The target is 7-carboxy-7-deazaguanine synthase (QueE) from Hyperthermus butylicus: MSRSARRKTSALNTVLRVVEVFASIQGEGPFTGTYSVFVRLAGCNLRCPFCDTRYAWSLEAGKPLGVEELVEEIARYEPSLVVITGGEPLLQRHPLNSLVEGLESLGLRVQLETNGILPAPARDEQLWRVYHVVSPKDVPVRVPGAKLHPSWVDYARATGRAWFKFLVANEQHVREVAEYVAKLGIPRSRVYIMPLTPEKLDMKELLELHSRIASLAVKWRLNFSPRLHLLVQLP

The starting design is a 99-residue minibinder: SEFLRLAKIYQRAAEAALRKGDYEKAVYYLYLVAELALEKGDLELAIEYLEKAAEIAQRANLRELEARVYELLARVYEALGDKEKAEEYRRKAEEIREG

The predicted pose of the binder on its target:
Amino acid sequence: MSRSARRKTSALNTVLRVVEVFASIQGEGPFTGTYSVFVRLAGCNLRCPFCDTRYAWSLEAGKPLGVEELVEEIARYEPSLVVITGGEPLLQRHPLNSLVEGLESLGLRVQLETNGILPAPARDEQLWRVYHVVSPKDVPVRVPGAKLHPSWVDYARATGRAWFKFLVANEQHVREVAEYVAKLGIPRSRVYIMPLTPEKLDMKELLELHSRIASLAVKWRLNFSPRLHLLVQLP
Amino acid sequence: SEFLRLAKIYQRAAEAALRKGDYEKAVYYLYLVAELALEKGDLELAIEYLEKAAEIAQRANLRELEARVYELLARVYEALGDKEKAEEYRRKAEEIREG
């Protein structure tokens, strides 16, 4: 394929398949509590049994939106943070880099959420400059095919812009996370454990689960991630 | 107790998943109940939930989860000192992963 033909194909790929755009708070990870606009991209390379966004699994669930149009829509919310999530956003890597460029040109701070199966950003990508919360699904929850790409550890070390967030349900899971991150050389300051939260818990149940996992975080000297949006009943 | 409250959360989640016909989620949550039981040394309760999870996984043709259930059953029987059953379940899990 000639260079000219590649550029025409790339121009046709400036569209993102978007499931939803909405304002809320970032309820998880290092930016918990931040006024955010969420951009949920369609498509996922996993089928986690505990996924609470199954409606985003198929690319057909997303509506095609031009990157420039999407940047304008996001900007109207005046967000403190733009959270790009999905499915798995890196399945739409090329137009995603264009979106990041547009958002950063407006001075908007961007955070990506990824399951880490696809490689970390290269130095020449716009995604290199944004924040990433990587949620591996191989340990402790052991979703088939969910192997963390080793480049994420290198990226985190080189940039300081990646954190690792793990779903856990019990102390054995926390032990497995501790062993996993130690083996990979991920410092505890970059590691979050978060409660594996079933759907439709009442407030008492939700607080009980948060309390247990938070106590384990303190015991194991790991960071705790709430699911704050659930506690405060926001999307 | 804290164990009982956490176990009830995941047990109720499994029951809700079964009512919706989401057998994969149901098996996964029953597996989590069994992990909690094993953590507290309640081996009989762990077996009870794992046998239920195995039955559902088998009927719903959930091969990966069925293998995982057998692997945990093997760990529970190892903790009981029943090496013969522990090995039997390890082989059952391996057969699924190889087939």
């Amino acid at each position: 394929m000639s260079r000219s033909a590649r550029r025409k194909t790339s121009a046709l790929n400036t569209v993102l398949r978007v499931v939803e755009v909405f304002a809320s708070i970032q309820g998880e990870g290092p930016f918990t509590g931040t006024y955010s606009v969420f951009v949920r991209l369609a498509g996922c390379n996993l089928r986690c049994p505990f996924c609470d966004t199954r409606y985003a699994w198929s690319l057909e669930a997303g509506k095609p939106l031009g990157v420039e149009e999407l940047v304008e829509e996001i900007a109207r919310y005046e967000p403190s943070l733009v959270v790009i999530t999905g499915g798995e956003p890196l399945l739409q890597r090329h137009p995603l880099n264009s979106l990041v460029e547009g958002l950063e040109s407006l001075g908007l701070r961007v955070q990506l959420e990824t399951n880490g199966i696809l490689p970390a950003p290269a130095r020449d990508e716009q995604l290199w400059r944004v924040y990433h919360v990587v949620s591996p699904k191989d340990v402790p929850v052991r979703v088939p095919g969910a192997k963390l790409h080793p480049s994420w550890v290198d990226y985190a070390r080189a940039t300081g812009r990646a954190w690792f967030k793990f779903l856990v349900a019990n102390e054995q899971h926390v032990r497995e996370v501790a062993e996993y991150v130690a083996k990979l050389g991920i410092p505890r300051s970059r590691v979050y454990i978060m409660p594996l939260t079933p759907e439709k818990l009442d407030m008492k149940e939700l607080l009980e689960l948060h309390s247990r996992i938070a106590s384990l975080a303190v015991k194991w000297r790991l960071n705790f991630s709430p699911r704050l949006h659930l506690l405060v009943q926001l999307p | 107790s804290e164990f009982l409250r956490l176990a009830k959360i995941y047990q109720r989640a499994a029951e809700a998943a079964l009512r919706k016909g989401d057998y994969e989620k149901a098996v996964y949550y029953l597996y989590l109940v069994a992990e909690l039981a094993l953590e507290k040394g309640d081996l009989e309760l762990a077996i009870e939930y794992l046998e239920k999870a195995a039955e559902i996984a088998q009927r719903a043709n959930l091969r990966e989860l069925e293998a995982r259930v057998y692997e945990l059953l093997a760990r529970v029987y190892e903790a009981l000192g029943d090496k013969e059953k522990a090995e039997e379940y390890r082989r059952k899990a391996e057969e699924i992963r190889e087939g």

Binder helix 1 lies across a nonpolar patch formed by target A169, P198, L201 and L209, with charged E199, E205, E208 and R212 around it. Helix 2 runs from target P49, F50 and R54, past L196, to N170 and H173. Helix 4 meets the target loop carrying V141, R142 and P144.

All structures and binding effects here are computed estimates that only experiments could confirm. Mutations are always in the binder, and each mutant is compared with the baseline, the best design so far.

For the A16R + L36F mutant, predicted affinity stays about level. In helix 1, A16 has no stable partner, whereas the longer arginine donates a hydrogen bond to the backbone of target E199. In helix 2, phenylalanine at 36 only grazes target A169 and N170, as leucine does. A new hydrogen bond need not bring a net gain, and the starting design remains the baseline.

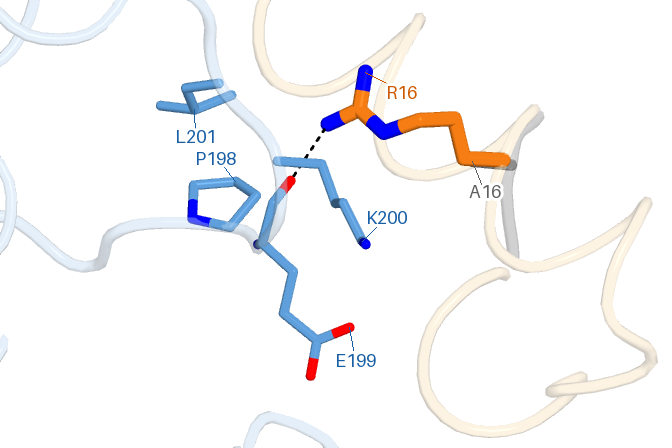
A16R beside target P198, E199, K200 and L201, with the old side chain gray, the new one orange and target residues blue. Throughout, dashed lines are the polar contacts of just the one model drawn; the text goes by what most predictions agree on, which may be fewer bonds.

A16R + R75L leaves modelled binding basically where it is. R16 again reaches the backbone of target E199, while position 75, in helix 4, makes no lasting contact as either residue. Elsewhere, binder Y28 and Y31 gain hydrogen bonds to the target as L6 and I9 lose some packing, changes that may cancel. Neither mutation is kept.

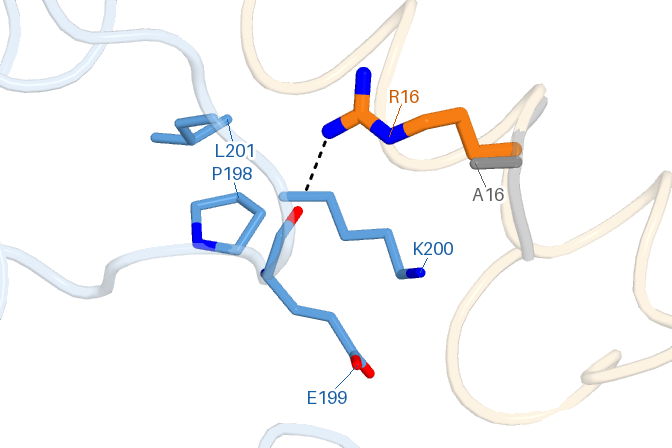
A16R and the target loop from P198 to L201.

The computed change in binding for A16R + E71D is an increase. R16 makes the same bond to target E199, and binder R68 gains one to the backbone of target R142. Position 71, in helix 4, has no stable target contact with either acid. The contacts do not explain why this pairing outperforms the earlier ones. Both mutations enter the baseline.

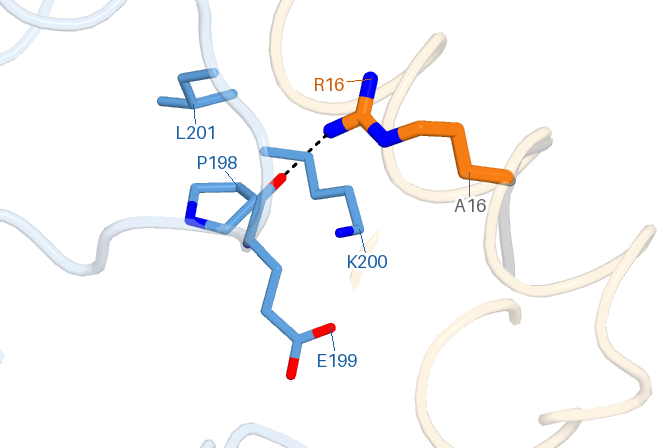
Position 16 as alanine and arginine, near target E199 and K200.

Where L4A + L18K + D71E is made, predicted affinity is roughly preserved. Positions 4 and 18, in helix 1, and position 71 do not engage the target before or after. Binder K25 picks up a hydrogen bond to the backbone of target C51 without evident benefit, and the baseline stands.

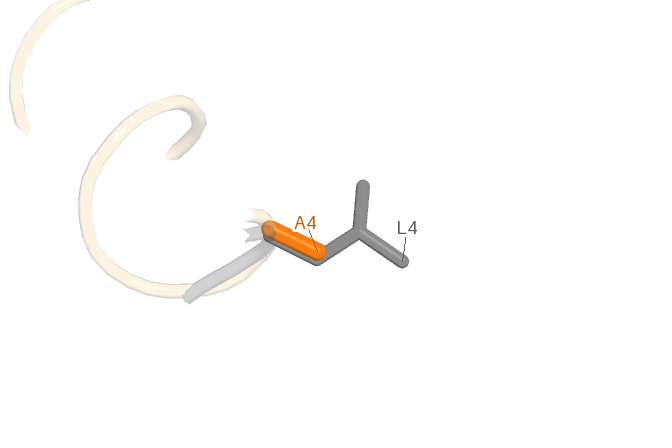
L4A, with no target residue close enough to draw.

For E2D + D71E, expected affinity is about level with the baseline. At the start of helix 1, the shorter aspartate keeps both the packing and the salt bridge that glutamate makes with target R212, so either acid seems to serve. Elsewhere, binder E35 gains a salt bridge to target R142 while binder R5 loses its bridge to target E208. The mutant is set aside.

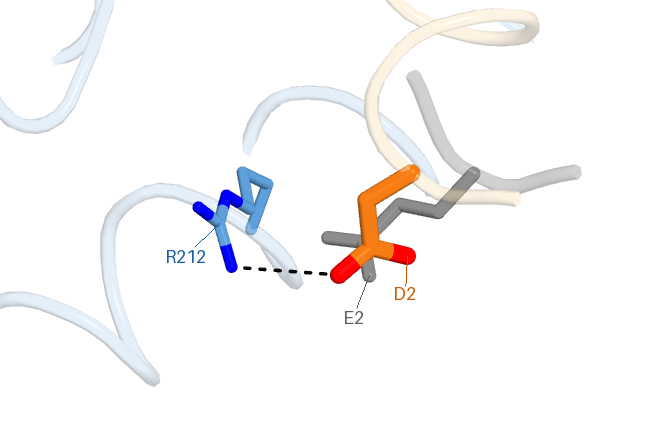
E2D next to target R212.

E64D + D71E nudges predicted binding slightly upward. Position 64, in helix 4, rests against target P144 as either acid, and position 71 still has no partner. No contact change accounts for this small gain. The baseline now carries R16 and D64, with glutamate restored at 71.

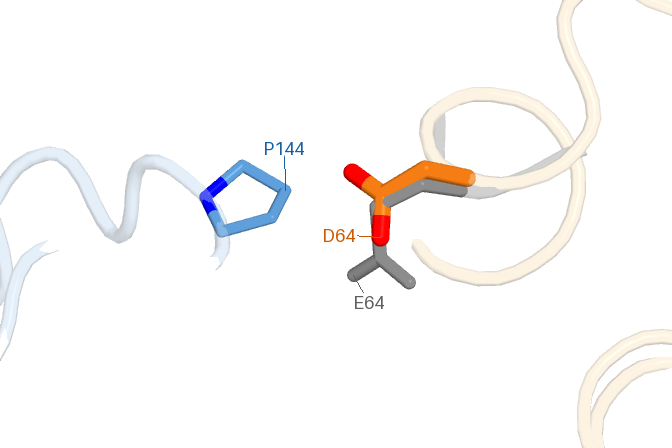
E64D next to target P144.

With E24D + D64E, computed binding shows a slight increase. Early in helix 2, E24 lies against target P49; aspartate keeps that contact and adds a salt bridge to target R54, while binder D22 gives up its own. Binder L65 also settles against P49, and position 64 stays on target P144. The shorter acid may suit R54 here, although its effect is not isolated. The new baseline is the starting design with A16R + E24D.

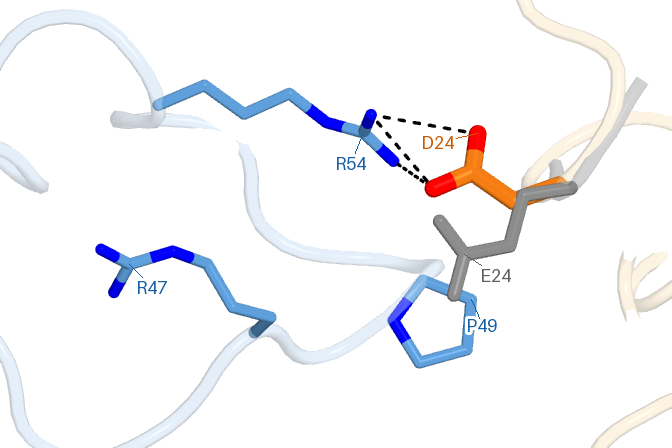
E24D among target R47, P49 and R54.

Where D24E + E35D is made, predicted affinity drops steeply. In the middle of helix 2, E35 hydrogen-bonds to target N170 and H173 and also lies against H173. Aspartate, one methylene shorter, keeps the bonds but loses the packing. Meanwhile, the salt bridge to target R54 passes from position 24 back to binder D22, and binder L65 leaves target P49. Since earlier baselines tolerate E24, shortening residue 35 is the likelier cause. Both mutations are discarded.

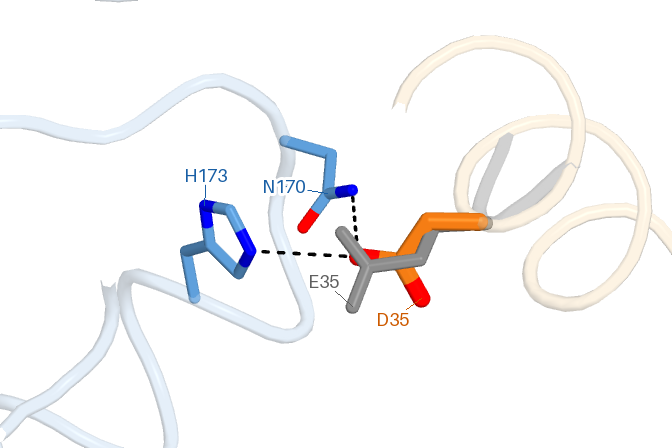
E35D facing target N170 and H173.

For the D24E + L36M mutant, modelled affinity falls. This time E24 retains both target P49 and the bridge to R54, and methionine touches target N170 as the baseline's leucine now does. However, binder E35 again loses its packing against target H173. The flexible methionine might disturb its neighbour, but the two mutations cannot be separated. The baseline is unchanged.

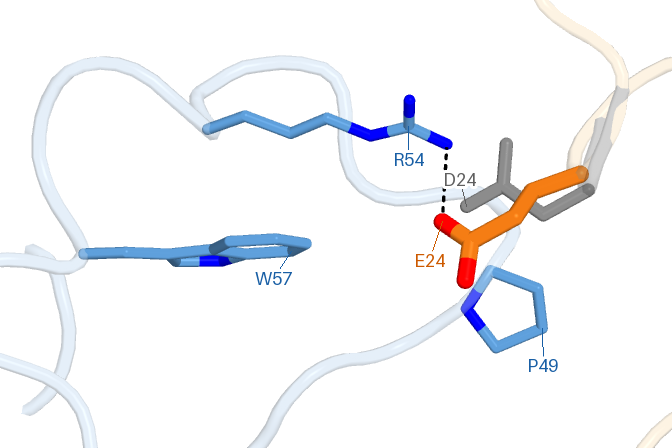
D24E with target P49, R54 and W57.

D24E + V27I + L38E pushes predicted binding downward. Here E24 loses the bridge to target R54 and only brushes P49. Positions 27 and 38, also in helix 2, have no stable target contact in either form, yet binder E35 loses its packing on target H173 and binder E39 its hydrogen bond to the backbone of target E171. This suggests a small shift in how the helix sits. None of the mutations is kept.

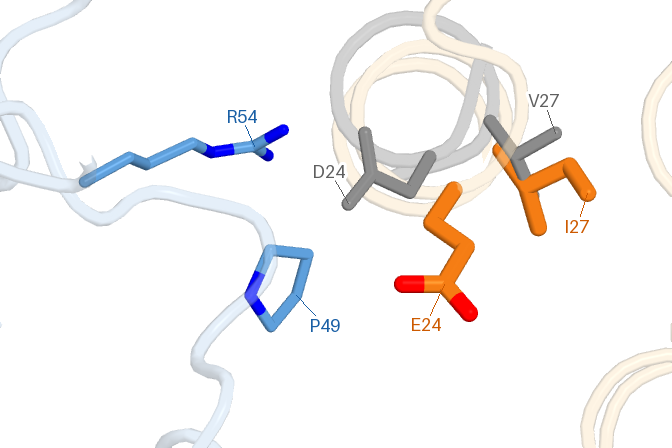
D24E and V27I, shown with target P49 and R54.

The computed effect of F3M + D24E + R68L is an increase in binding. In helix 4, R68 hydrogen-bonds to the backbone of target V141 and R142, but also brings a positive charge alongside R142. Leucine gives up those bonds and keeps the packing, and binder E35 now forms a salt bridge with R142. Removing a like charge plausibly helps, although no mutant tests it alone. Position 3, in helix 1, has no steady partner either way, and E24 holds target P49 and R54. All three mutations enter the baseline.

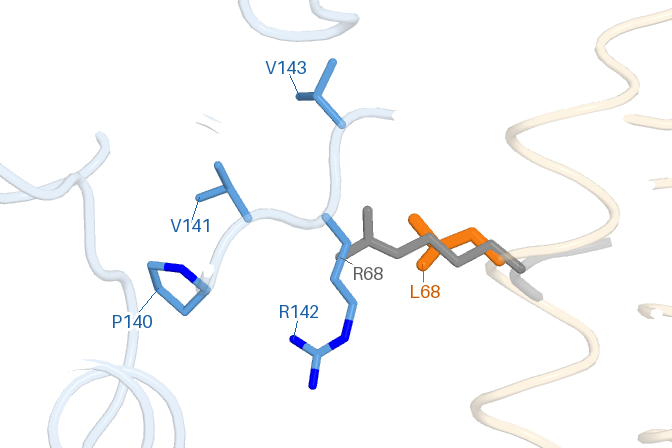
R68L beside target P140, V141, R142 and V143.

With R16I + D22E + Y28L + L36Y, expected affinity falls a long way. I16 exchanges the backbone bond to target E199 for packing against K200. In the loop before helix 2, E22 loses the bridge that aspartate makes to target R54 and sits near the like-charged E199. L28 still contacts target P49 and F50 and touches V141, but has no hydroxyl to bond to the V141 backbone as tyrosine does. Y36 gains a bond to the backbone of target A169. Lost polar contacts and repulsion could both contribute, and the whole set is dropped.

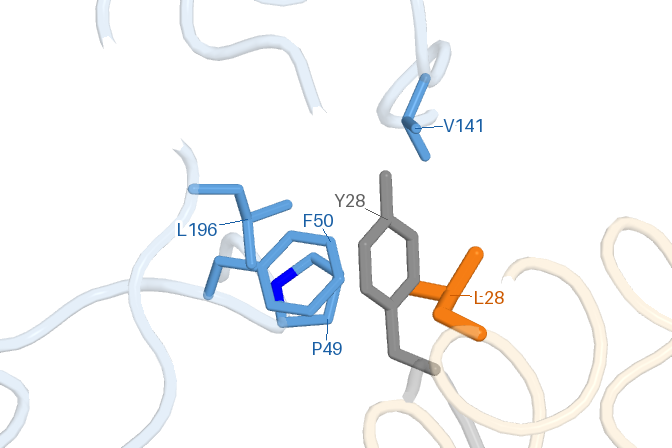
Y28L among target P49, F50, V141 and L196.

For L6I + L18K + E24D + L38E + E71D, predicted affinity rises slightly. In helix 1, L6 lies against target L209 and R212; the β-branched isoleucine keeps both and adds E208, while binder I9 and Y10 also close onto L209. D24 retains target P49 and R54, though binder D22 loses its bridge, and positions 18, 38 and 71 stay out of the interface. Snugger packing along helix 1 is a reasonable but unproven explanation. All five mutations are carried forward.

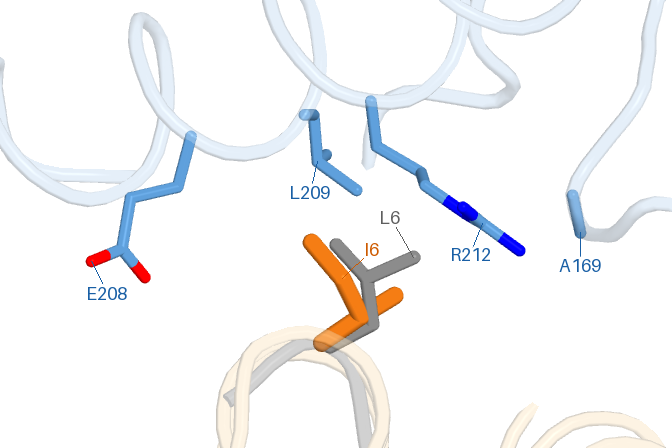
L6I with target A169, E208, L209 and R212.

K18R + E38L + E64Q basically leaves modelled binding unmoved. Positions 18 and 38 remain without target partners, and glutamine at 64 rests on target P144 just as glutamate does. That contact apparently does not need a negative charge. The baseline stays.

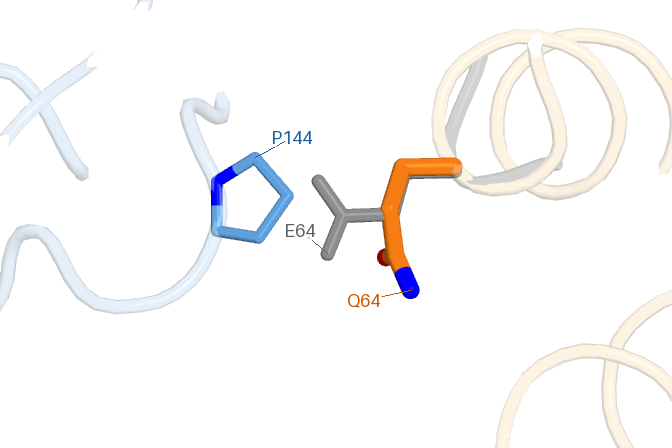
E64Q beside target P144.

For M3F + K20R, the computed change in binding is essentially none. At the end of helix 1, arginine preserves lysine's salt bridge to target E199, suggesting that either cation will do. M3 only grazes target R212, F3 has no lasting contact, and binder I6 loses its packing on R212 at no clear cost. Neither mutation is adopted.

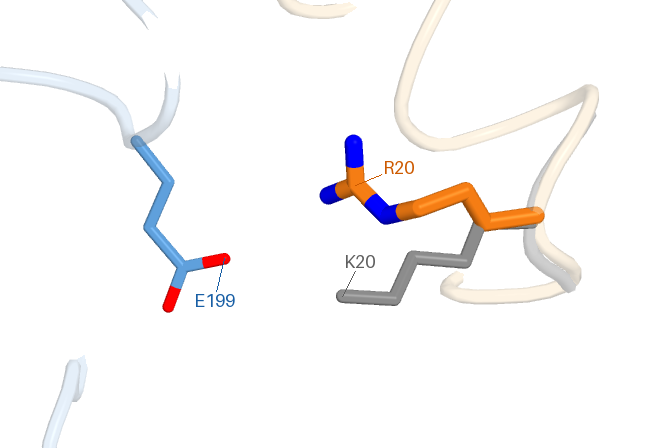
K20R next to target E199.

Where K18L + E38L is made, predicted affinity is largely preserved. Both positions return from charged residues to leucine without engaging the target. Binder E2 loses its bridge to target R212, and binder I9 and Y10 come away from target L209, which cautions against giving those L209 contacts much credit for the earlier gain. The baseline keeps K18 and E38.

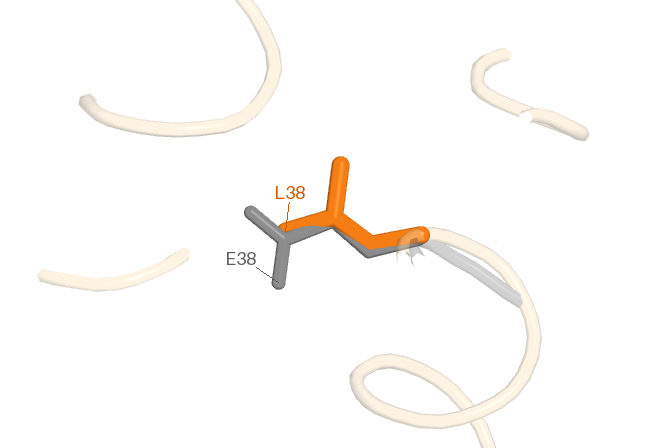
E38L, with no target residue near enough to be shown.

For R16E, expected affinity stays about level. Glutamate loses the hydrogen bond to the backbone of target E199 and finds no replacement. Because this mutation comes alone, it indicates that the bond is dispensable in this baseline, even though arginine arrived as part of an improvement. R16 is retained.

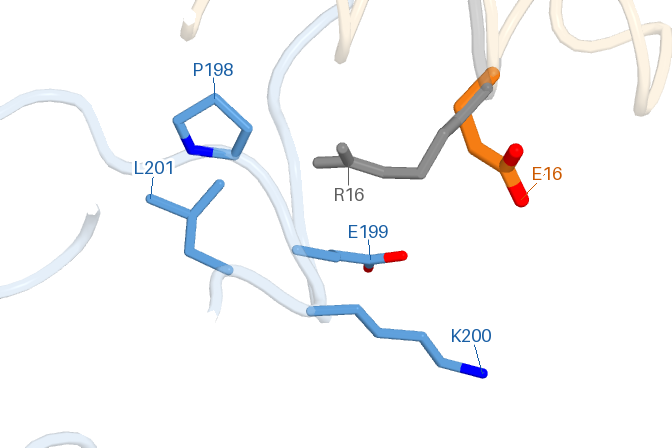
R16E beside target P198, E199, K200 and L201.

The best design overall is the starting sequence with F3M + L6I + A16R + L18K + E24D + L38E + R68L + E71D. It is predicted to bind far better than the start, with a confidently modelled interface. Its sequence is: SEMLRIAKIYQRAAERAKRKGDYDKAVYYLYLVAELAEEKGDLELAIEYLEKAAEIAQRANLRELEALVYDLLARVYEALGDKEKAEEYRRKAEEIREG

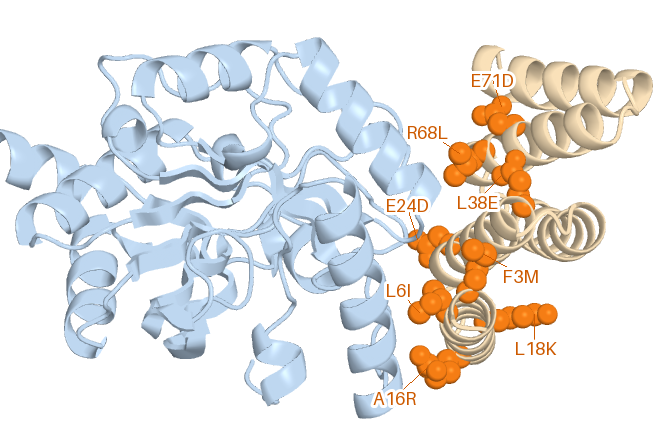
The whole final complex, with the target pale blue, the binder pale orange and side chains that differ from the start as orange spheres.

Against this target, the predictions favor a nonpolar and aromatic binding face edged with complementary charges. On helix 1, binder I6, I9, Y10 and A13 cover target A169, P198, L201 and L209. Around them, an acid at 2 meets target R212, and cations at 5, 12 and 20 meet target E208, E205 and E199. On helix 2, binder Y28 covers target P49 and F50 while bonding to the V141 backbone, and binder Y29 and L32 extend the packing to target P198 and L196. Several of these positions are never mutated, so their roles rest on modelled contacts alone.

The predictions also favor an acid at 24 near target R54, perhaps preferably aspartate, a glutamate at 35 long enough to lie against target H173, and leucine at 36. Leucine at 68 appears to suit target R142, while positions 16, 18 and 64 tolerate changes of charge. The changes to avoid, each seen only in combination, are shortening E35, putting methionine at 36, and removing the Y28 hydroxyl while extending the acid at 22 toward target E199.